A phenylalanine stands out on one strand of PorP/SprF, a type IX secretion system membrane protein from Mucilaginibacter. It offers a binder a broad, oily ring, with acidic residues close by on either side. Our starting design, a 64-residue minibinder with three helices, lays its second helix against that ring. Nothing here has been assayed: the structures and all effects on binding are computer predictions.

The target: MTTFFRYITVINILILSSVHMQVNAQQFFSYTQYMNNLTPLNSAYSLLDKNASLSALLRKQWNGIKDGSPTTFIFNGNMPIESMNAAAGITVLNDQFFVEHLTEINGFFAKGIQLSDKQFLGVSINAGIRRYVANYSSLDPNDPVFRNDVRDNKPNVGFGIMLYSPDQYYFGVSVPELSIRDLGNASVQTADFFRNHYNFAAAYLFGKEEDDVRAKPAFLATHTKGVPFIADMSMSVYVRNTVGVGFNYRTNNEMAGILSVNSDLLKLGYSYQFGTASNNVGGRLGNASHEITLTYRFGSDLLKRSVL

The starting binder: MKEILRAKVMYSKQLPHDDRATWYVSREVFLNRLEELKDIDLSDEEVEELAKKMKEKVEKRLNS

Computed backbone of the complex, before any changes:
Amino acid sequence: MTTFFRYITVINILILSSVHMQVNAQQFFSYTQYMNNLTPLNSAYSLLDKNASLSALLRKQWNGIKDGSPTTFIFNGNMPIESMNAAAGITVLNDQFFVEHLTEINGFFAKGIQLSDKQFLGVSINAGIRRYVANYSSLDPNDPVFRNDVRDNKPNVGFGIMLYSPDQYYFGVSVPELSIRDLGNASVQTADFFRNHYNFAAAYLFGKEEDDVRAKPAFLATHTKGVPFIADMSMSVYVRNTVGVGFNYRTNNEMAGILSVNSDLLKLGYSYQFGTASNNVGGRLGNASHEITLTYRFGSDLLKRSVL
Amino acid sequence: MKEILRAKVMYSKQLPHDDRATWYVSREVFLNRLEELKDIDLSDEEVEELAKKMKEKVEKRLNS
Repeated sequence: MTTFFRYITVINILILSSVHMQVNAQQFFSYTQYMNNLTPLNSAYSLLDKNASLSALLRKQWNGIKDGSPTTFIFNGNMPIESMNAAAGITVLNDQFFVEHLTEINGFFAKGIQLSDKQFLGVSINAGIRRYVANYSSLDPNDPVFRNDVRDNKPNVGFGIMLYSPDQYYFGVSVPELSIRDLGNASVQTADFFRNHYNFAAAYLFGKEEDDVRAKPAFLATHTKGVPFIADMSMSVYVRNTVGVGFNYRTNNEMAGILSVNSDLLKLGYSYQFGTASNNVGGRLGNASHEITLTYRFGSDLLKRSVL
Repeated sequence: MKEILRAKVMYSKQLPHDDRATWYVSREVFLNRLEELKDIDLSDEEVEELAKKMKEKVEKRLNS
């Protein structure tokens, strides 16, 4: 026990030391509640729950623009394929900023491979389409700058890898988007397919299912080309695997409080994220972000949901 | 406000629209300037120059 607390203390000191590098990019990264649903970032996470589920997430960032504030909607439907130790499903992302929309629809397939009694290696692929829409004419159709709308489509392919132990831990790497912008020119073949967006995620769930109180530290690191490196560090505490209270720190000087209620049928989450630096763009704009998640689980045999 | 939105649209139309990195960087570059410039009256020439500078900043970050 004492040695374990020393590890946790050293890890926390190392994390705090590494976050002194200030990052000014506030609006860049996705949703807050990665610790409650990782499937949108790494589809191999869908292997952890043996029940089918539907998840929805709505995030709204305040930035001082009425009706133009960044809004994110994420949906994923996960279907287990028990005979193959696999899962399949759909992820939809819609990210909106004033009259511009970026929408992705992906199908995914994930396969679990048993490594030992309690350790599994999950691999996943996703493929789909990304659509950009800008309804500029809705701003002022008589202005030459706003007169013409934009619509673009592009295929998307990605993959994920995850080492996991049910109800205990996971860590994984994902590339949700490979760069395929220019297939007819050497730029795609000579480009770094993996430079656009990387995720690394890990969590460890302390305690046993029958314990009254369990703790879950979680970590997300994101690299996106053109954006400074961002890391998220959270701690969640669960009472009887039902009520969860958590905190998150993001290295762009954002913090969040997270509340969750978990049952075998439903999982509900709310988070409030805000900036902490006075000269940070997000802090100056009052960049509070609200995020609601809802997961509905179903099937003929509704198994107990892990809070991992 | 209308003038900074004109600059945003002008530079957004000159960027590839179909990947996440461009989406996020373009939005960030705009938001970083919004509070300073939303209430300033800009001439058409100043709007064009702002759009050019914002586009160059997006391209520099995406090619770094």

Each mutant is built on the running best, and mutations always refer to the binder.

If the binder takes on Y24->R and L34->I, both in helix 2, the complex is predicted to form less readily. Y24 rests on the target's F28, whereas the arginine meets F29 and hydrogen-bonds to T224. Position 34 touches target I65 either way. Losing the aromatic pairing may be the cost, but the two mutations can't be judged separately. Neither is kept.

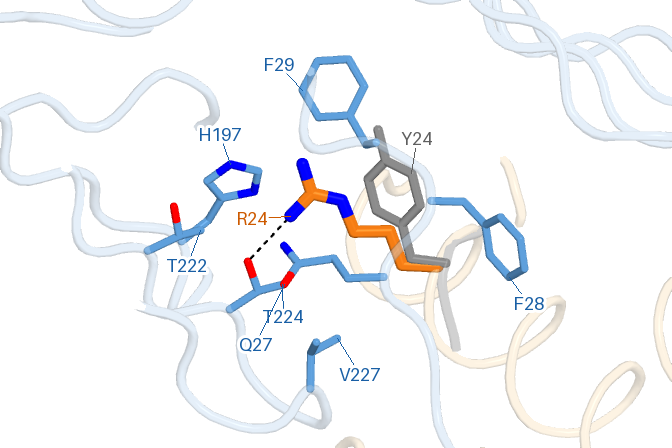
Y24->R, with the old side chain in gray, the new one in orange, and target residues including F28, F29 and T224 in blue. Each close-up shows one of several predicted models, with close polar atoms joined by dashes; some don't hold up in repeat predictions, and the text doesn't count them.

Next is D19->L, in the loop between helices 1 and 2. Predicted outcome: a large loss of affinity. The aspartate sits near the like charge of target E177 but forms a salt bridge with R181. Leucine yields no reliable bound structure, suggesting that the charge is worth more than the repulsion costs.

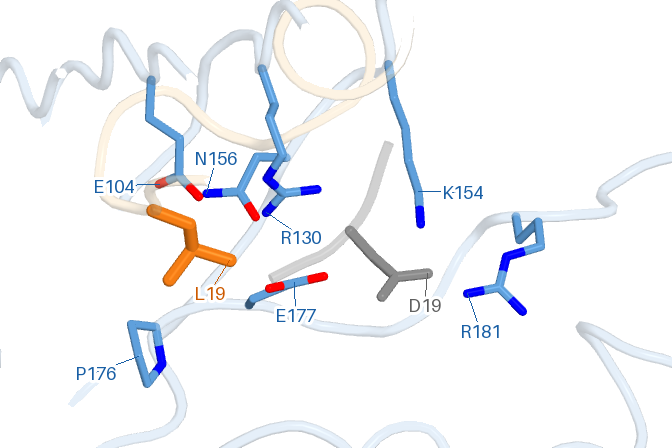
D19->L, overlaid on the earlier pose, near target E177 and R181.

Judged against the running best, K13->I in helix 1 gives much weaker predicted binding. The lysine lies along target Y136 and hydrogen-bonds to the backbone of V145 and N148. Isoleucine's side chain can't make those bonds, which may be why the mutant can't be placed with confidence.

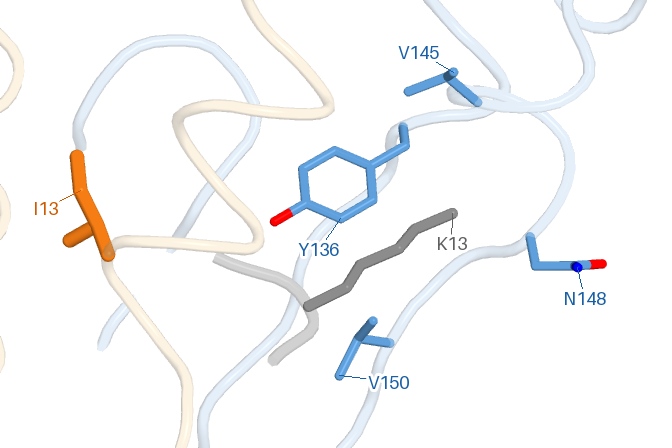
K13->I, overlaid on the earlier pose, near target Y136, V145 and N148.

H17->I leaves the binder's modelled hold tighter. This loop histidine touches target Y132 and V150. Isoleucine keeps only Y132, and binder D18 ends up near the like charge of target D152. A nonpolar side chain may suit the tyrosine ring, though the contacts don't really explain the gain. This mutant becomes the running best.

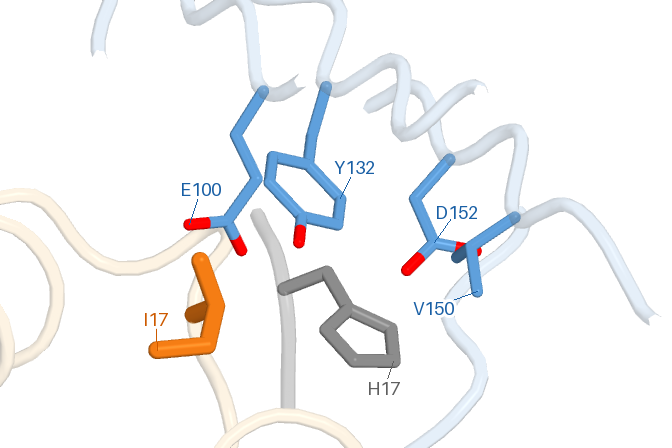
H17->I beside target Y132, V150 and D152.

If I had to sum up the prediction for P16->K with L31->R, it'd be "much worse." In the running best, the loop proline leans on target V188 and T190, and the helix 2 leucine on F97 and V281. No dependable pose emerges. Putting charge into either contact could be responsible, as could loosening the loop.

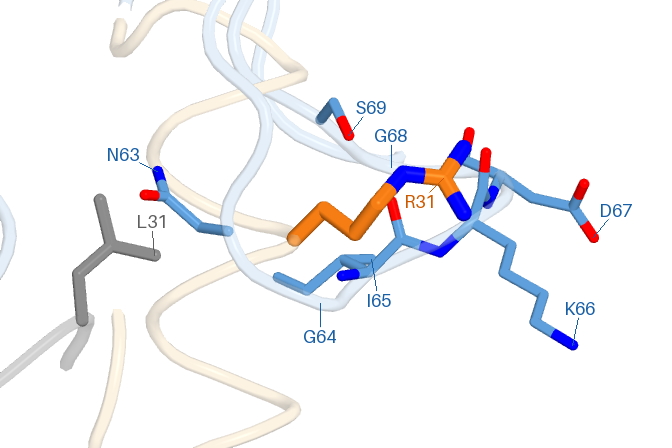
L31->R, overlaid on the earlier pose, near target N63, I65 and G68.

With K2->H, at the start of helix 1, the complex is expected to form about as readily. A salt bridge to target D140 gives way to simple contact there and a hydrogen bond to D143, while contact with F146 persists. It looks like an even trade, and K2 stays.

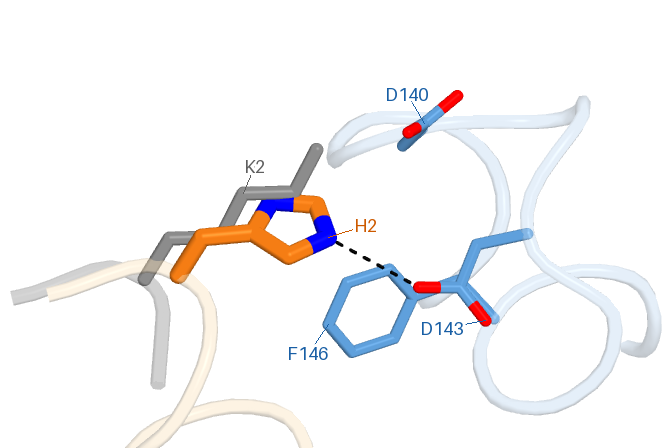
K2->H beside target D140, D143 and F146.

Now take K8->L with D19->W. Predicted outcome: a steep drop in affinity. K8, in helix 1, forms a salt bridge with target E100, and D19 now pairs with target R195. Neither replacement can pair with a charge, and the binder finds no convincing placement. Either loss could be to blame.

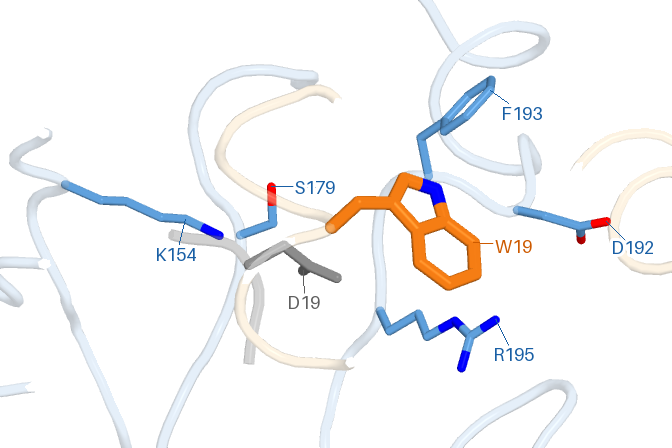
D19->W near target K154, F193 and R195.

Compared with the running best, A21->Y with V25->H sharply diminishes computed binding. Both sit in helix 2, where A21 just grazes target F28, R195, H197 and T224, and V25 has no consistent partner. Tyrosine may be too large for alanine's space, but with two mutations and no trustworthy structure, that is a guess.

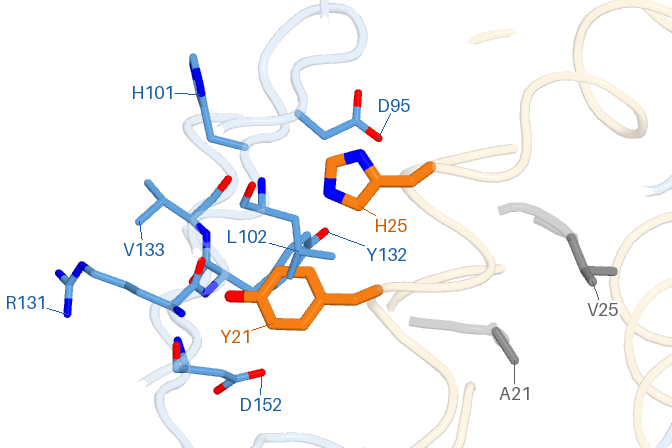
A21->Y and V25->H, overlaid on the earlier pose, with target D95, L102 and Y132.

W23->H leaves the predicted grip looser. From helix 2, the tryptophan spreads across target D95, F97, E100, H101, L102 and Y132, and hydrogen-bonds to D95. Histidine reaches only L102 and Y132, and neighbouring binder Y24 loses its own hydrogen bond to D95. The smaller ring apparently can't span this patch, so W23 stays.

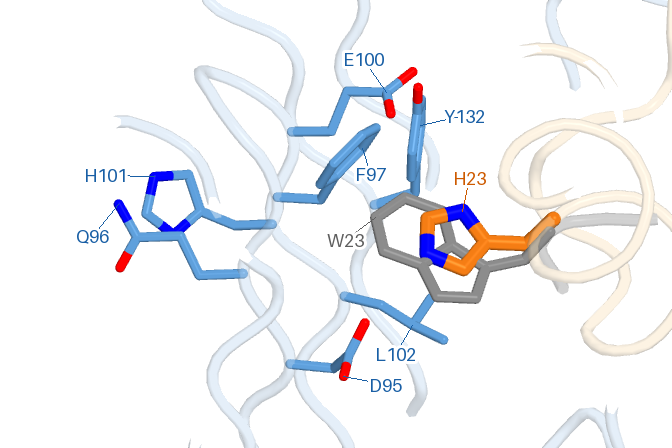
W23->H among target D95, F97, L102 and Y132.

In a word, the forecast for V9->I is "worse." Both side chains reach from helix 1 to target Y136, V145 and F146, so the partners alone don't explain it. Elsewhere, binder D18 gains a salt bridge to target K154, and binder L62 loses a backbone hydrogen bond to target R195. Perhaps the extra carbon nudges a snug helix.

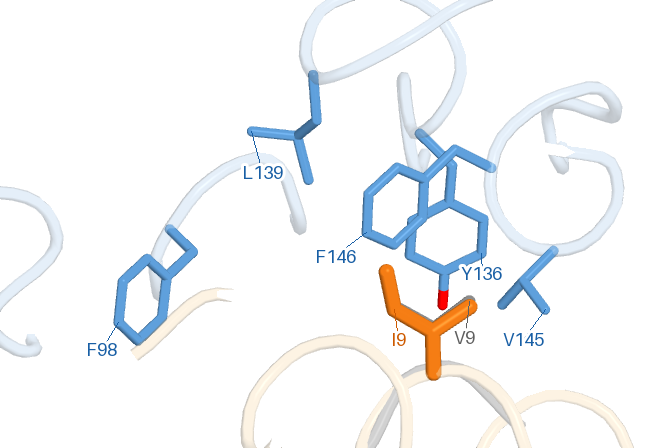
V9->I against target Y136, V145 and F146.

If the binder undergoes R20->T and I40->K, the complex is predicted to form more readily. At the start of helix 2, R20 forms salt bridges with target E104 and E177 but sits near the positive R130. Threonine hydrogen-bonds to both R130 and E177 and keeps contact with F28, while binder D18 gains a salt bridge to target K154. Loop position 40 has no lasting target contact before or after, so relief of repulsion at 20 is the likelier cause, though it isn't tested alone. Both mutations carry forward.

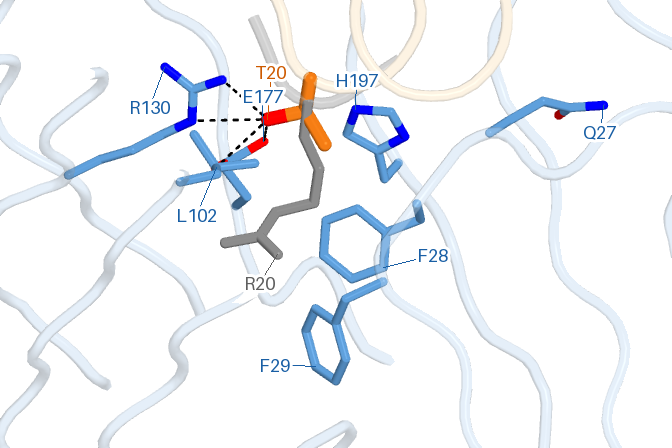
R20->T among target F28, R130 and E177.

On to K8->R. Predicted outcome: a gain of affinity. Arginine preserves the salt bridge with target E100 and also lies against F97, the phenylalanine we began with. Its flat, charged tip plausibly serves acid and ring at once. Further along helix 1, binder S12 gains a hydrogen bond to target Y136. R8 joins the running best.

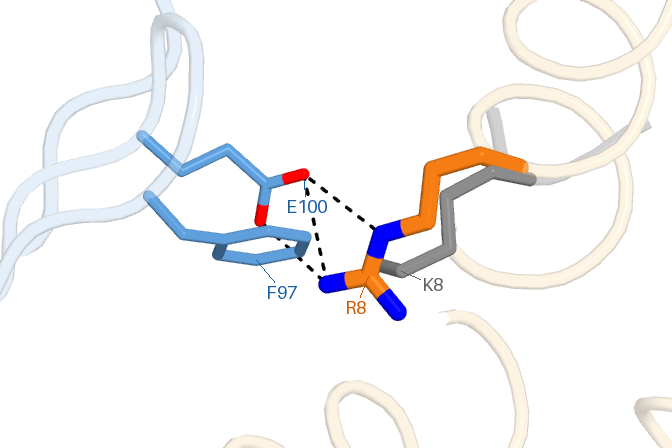
K8->R beside target F97 and E100.

Set against that design, D19->M greatly weakens predicted binding. Aspartate holds target R195 through a salt bridge and a hydrogen bond to its backbone. Methionine turns to F193 and F194 instead, the binder shifts, and its L5 loses contact with target L139 and F146. As with leucine, a greasy side chain seems a poor substitute for the charge.

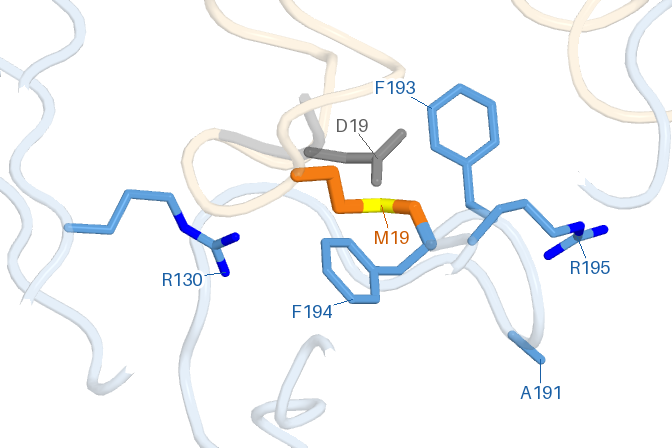
D19->M near target F193, F194 and R195.

A21->P with R27->M leaves the modelled hold far looser. R27, in helix 2, forms a salt bridge with target D95, hydrogen-bonds to Q26 and Q61, and rests on P70 and F97, while A21 only brushes the surface. Methionine can't replace those polar links, and proline may disturb the helix. The resulting structure is too uncertain to show which matters.

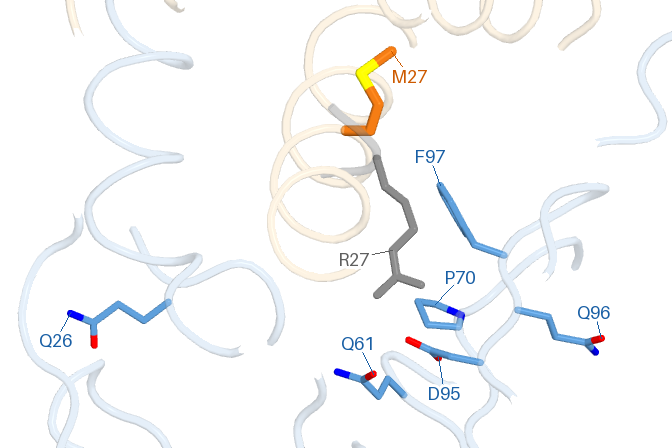
R27->M among target Q26, Q61, D95 and F97.

My short summary of the prediction for L34->G is "far worse." By now this leucine sits against target F98. Glycine removes the side chain and tends to destabilize helices, and either effect might explain why no credible complex appears.

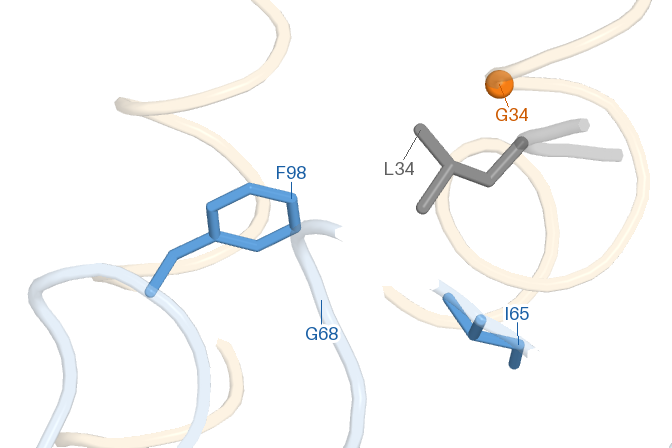
L34->G, overlaid on the earlier pose, near target I65, G68 and F98.

Given S64->Y at the binder's C terminus, the complex is expected to form about as readily. A backbone-to-backbone hydrogen bond with target G226 is exchanged for contact with F193. The two seem to balance, and the serine is retained.

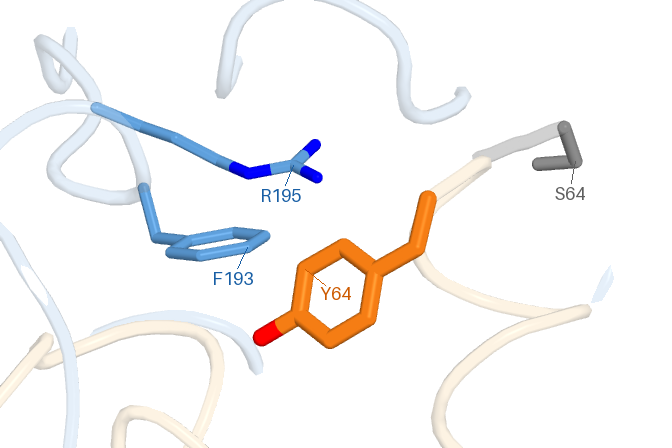
S64->Y near target F193 and R195, with the old binder overlaid on the new pose.

The best design overall carries K8->R, H17->I, R20->T and I40->K. It is predicted to bind far better than the start, and its interface is modelled with confidence.

Its sequence: MKEILRARVMYSKQLPIDDTATWYVSREVFLNRLEELKDKDLSDEEVEELAKKMKEKVEKRLNS

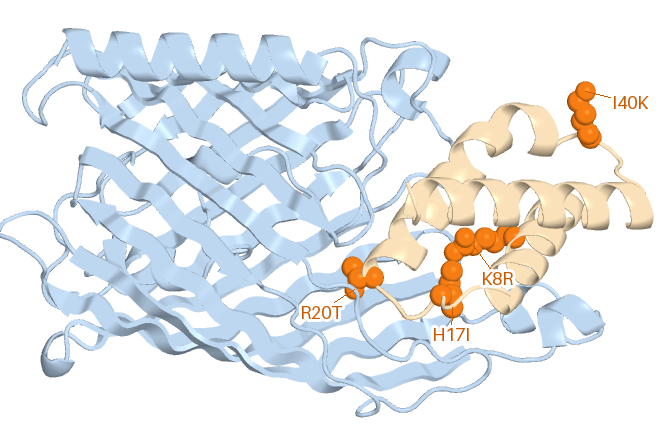
The whole final complex, with the target in pale blue, the binder in pale orange, and side chains that differ from the start as orange spheres.

So what does this target want? Around its F97, D95 and E100, the predictions favor side chains that combine broad surfaces with polar groups: tryptophan at binder position 23 and arginine at 8. Binder Y24 and R27 fit the same picture, though each is changed only alongside another mutation. Nonpolar contacts flank this centre, with binder V9 against target Y136, V145 and F146, binder I17 on target Y132, and binder L34 on target F98.

Where the binder's first loop runs into helix 2, the predictions favor small polar residues: aspartate at 19 to pair with target R195, and probably threonine at 20 between the opposite charges of target R130 and E177. Positions 2 and 64 tolerate the swaps tried. The changes to avoid, going by the predictions, are hydrophobic residues at 19, isoleucine at 13, extra bulk at 9, a smaller ring at 23 and glycine at 34.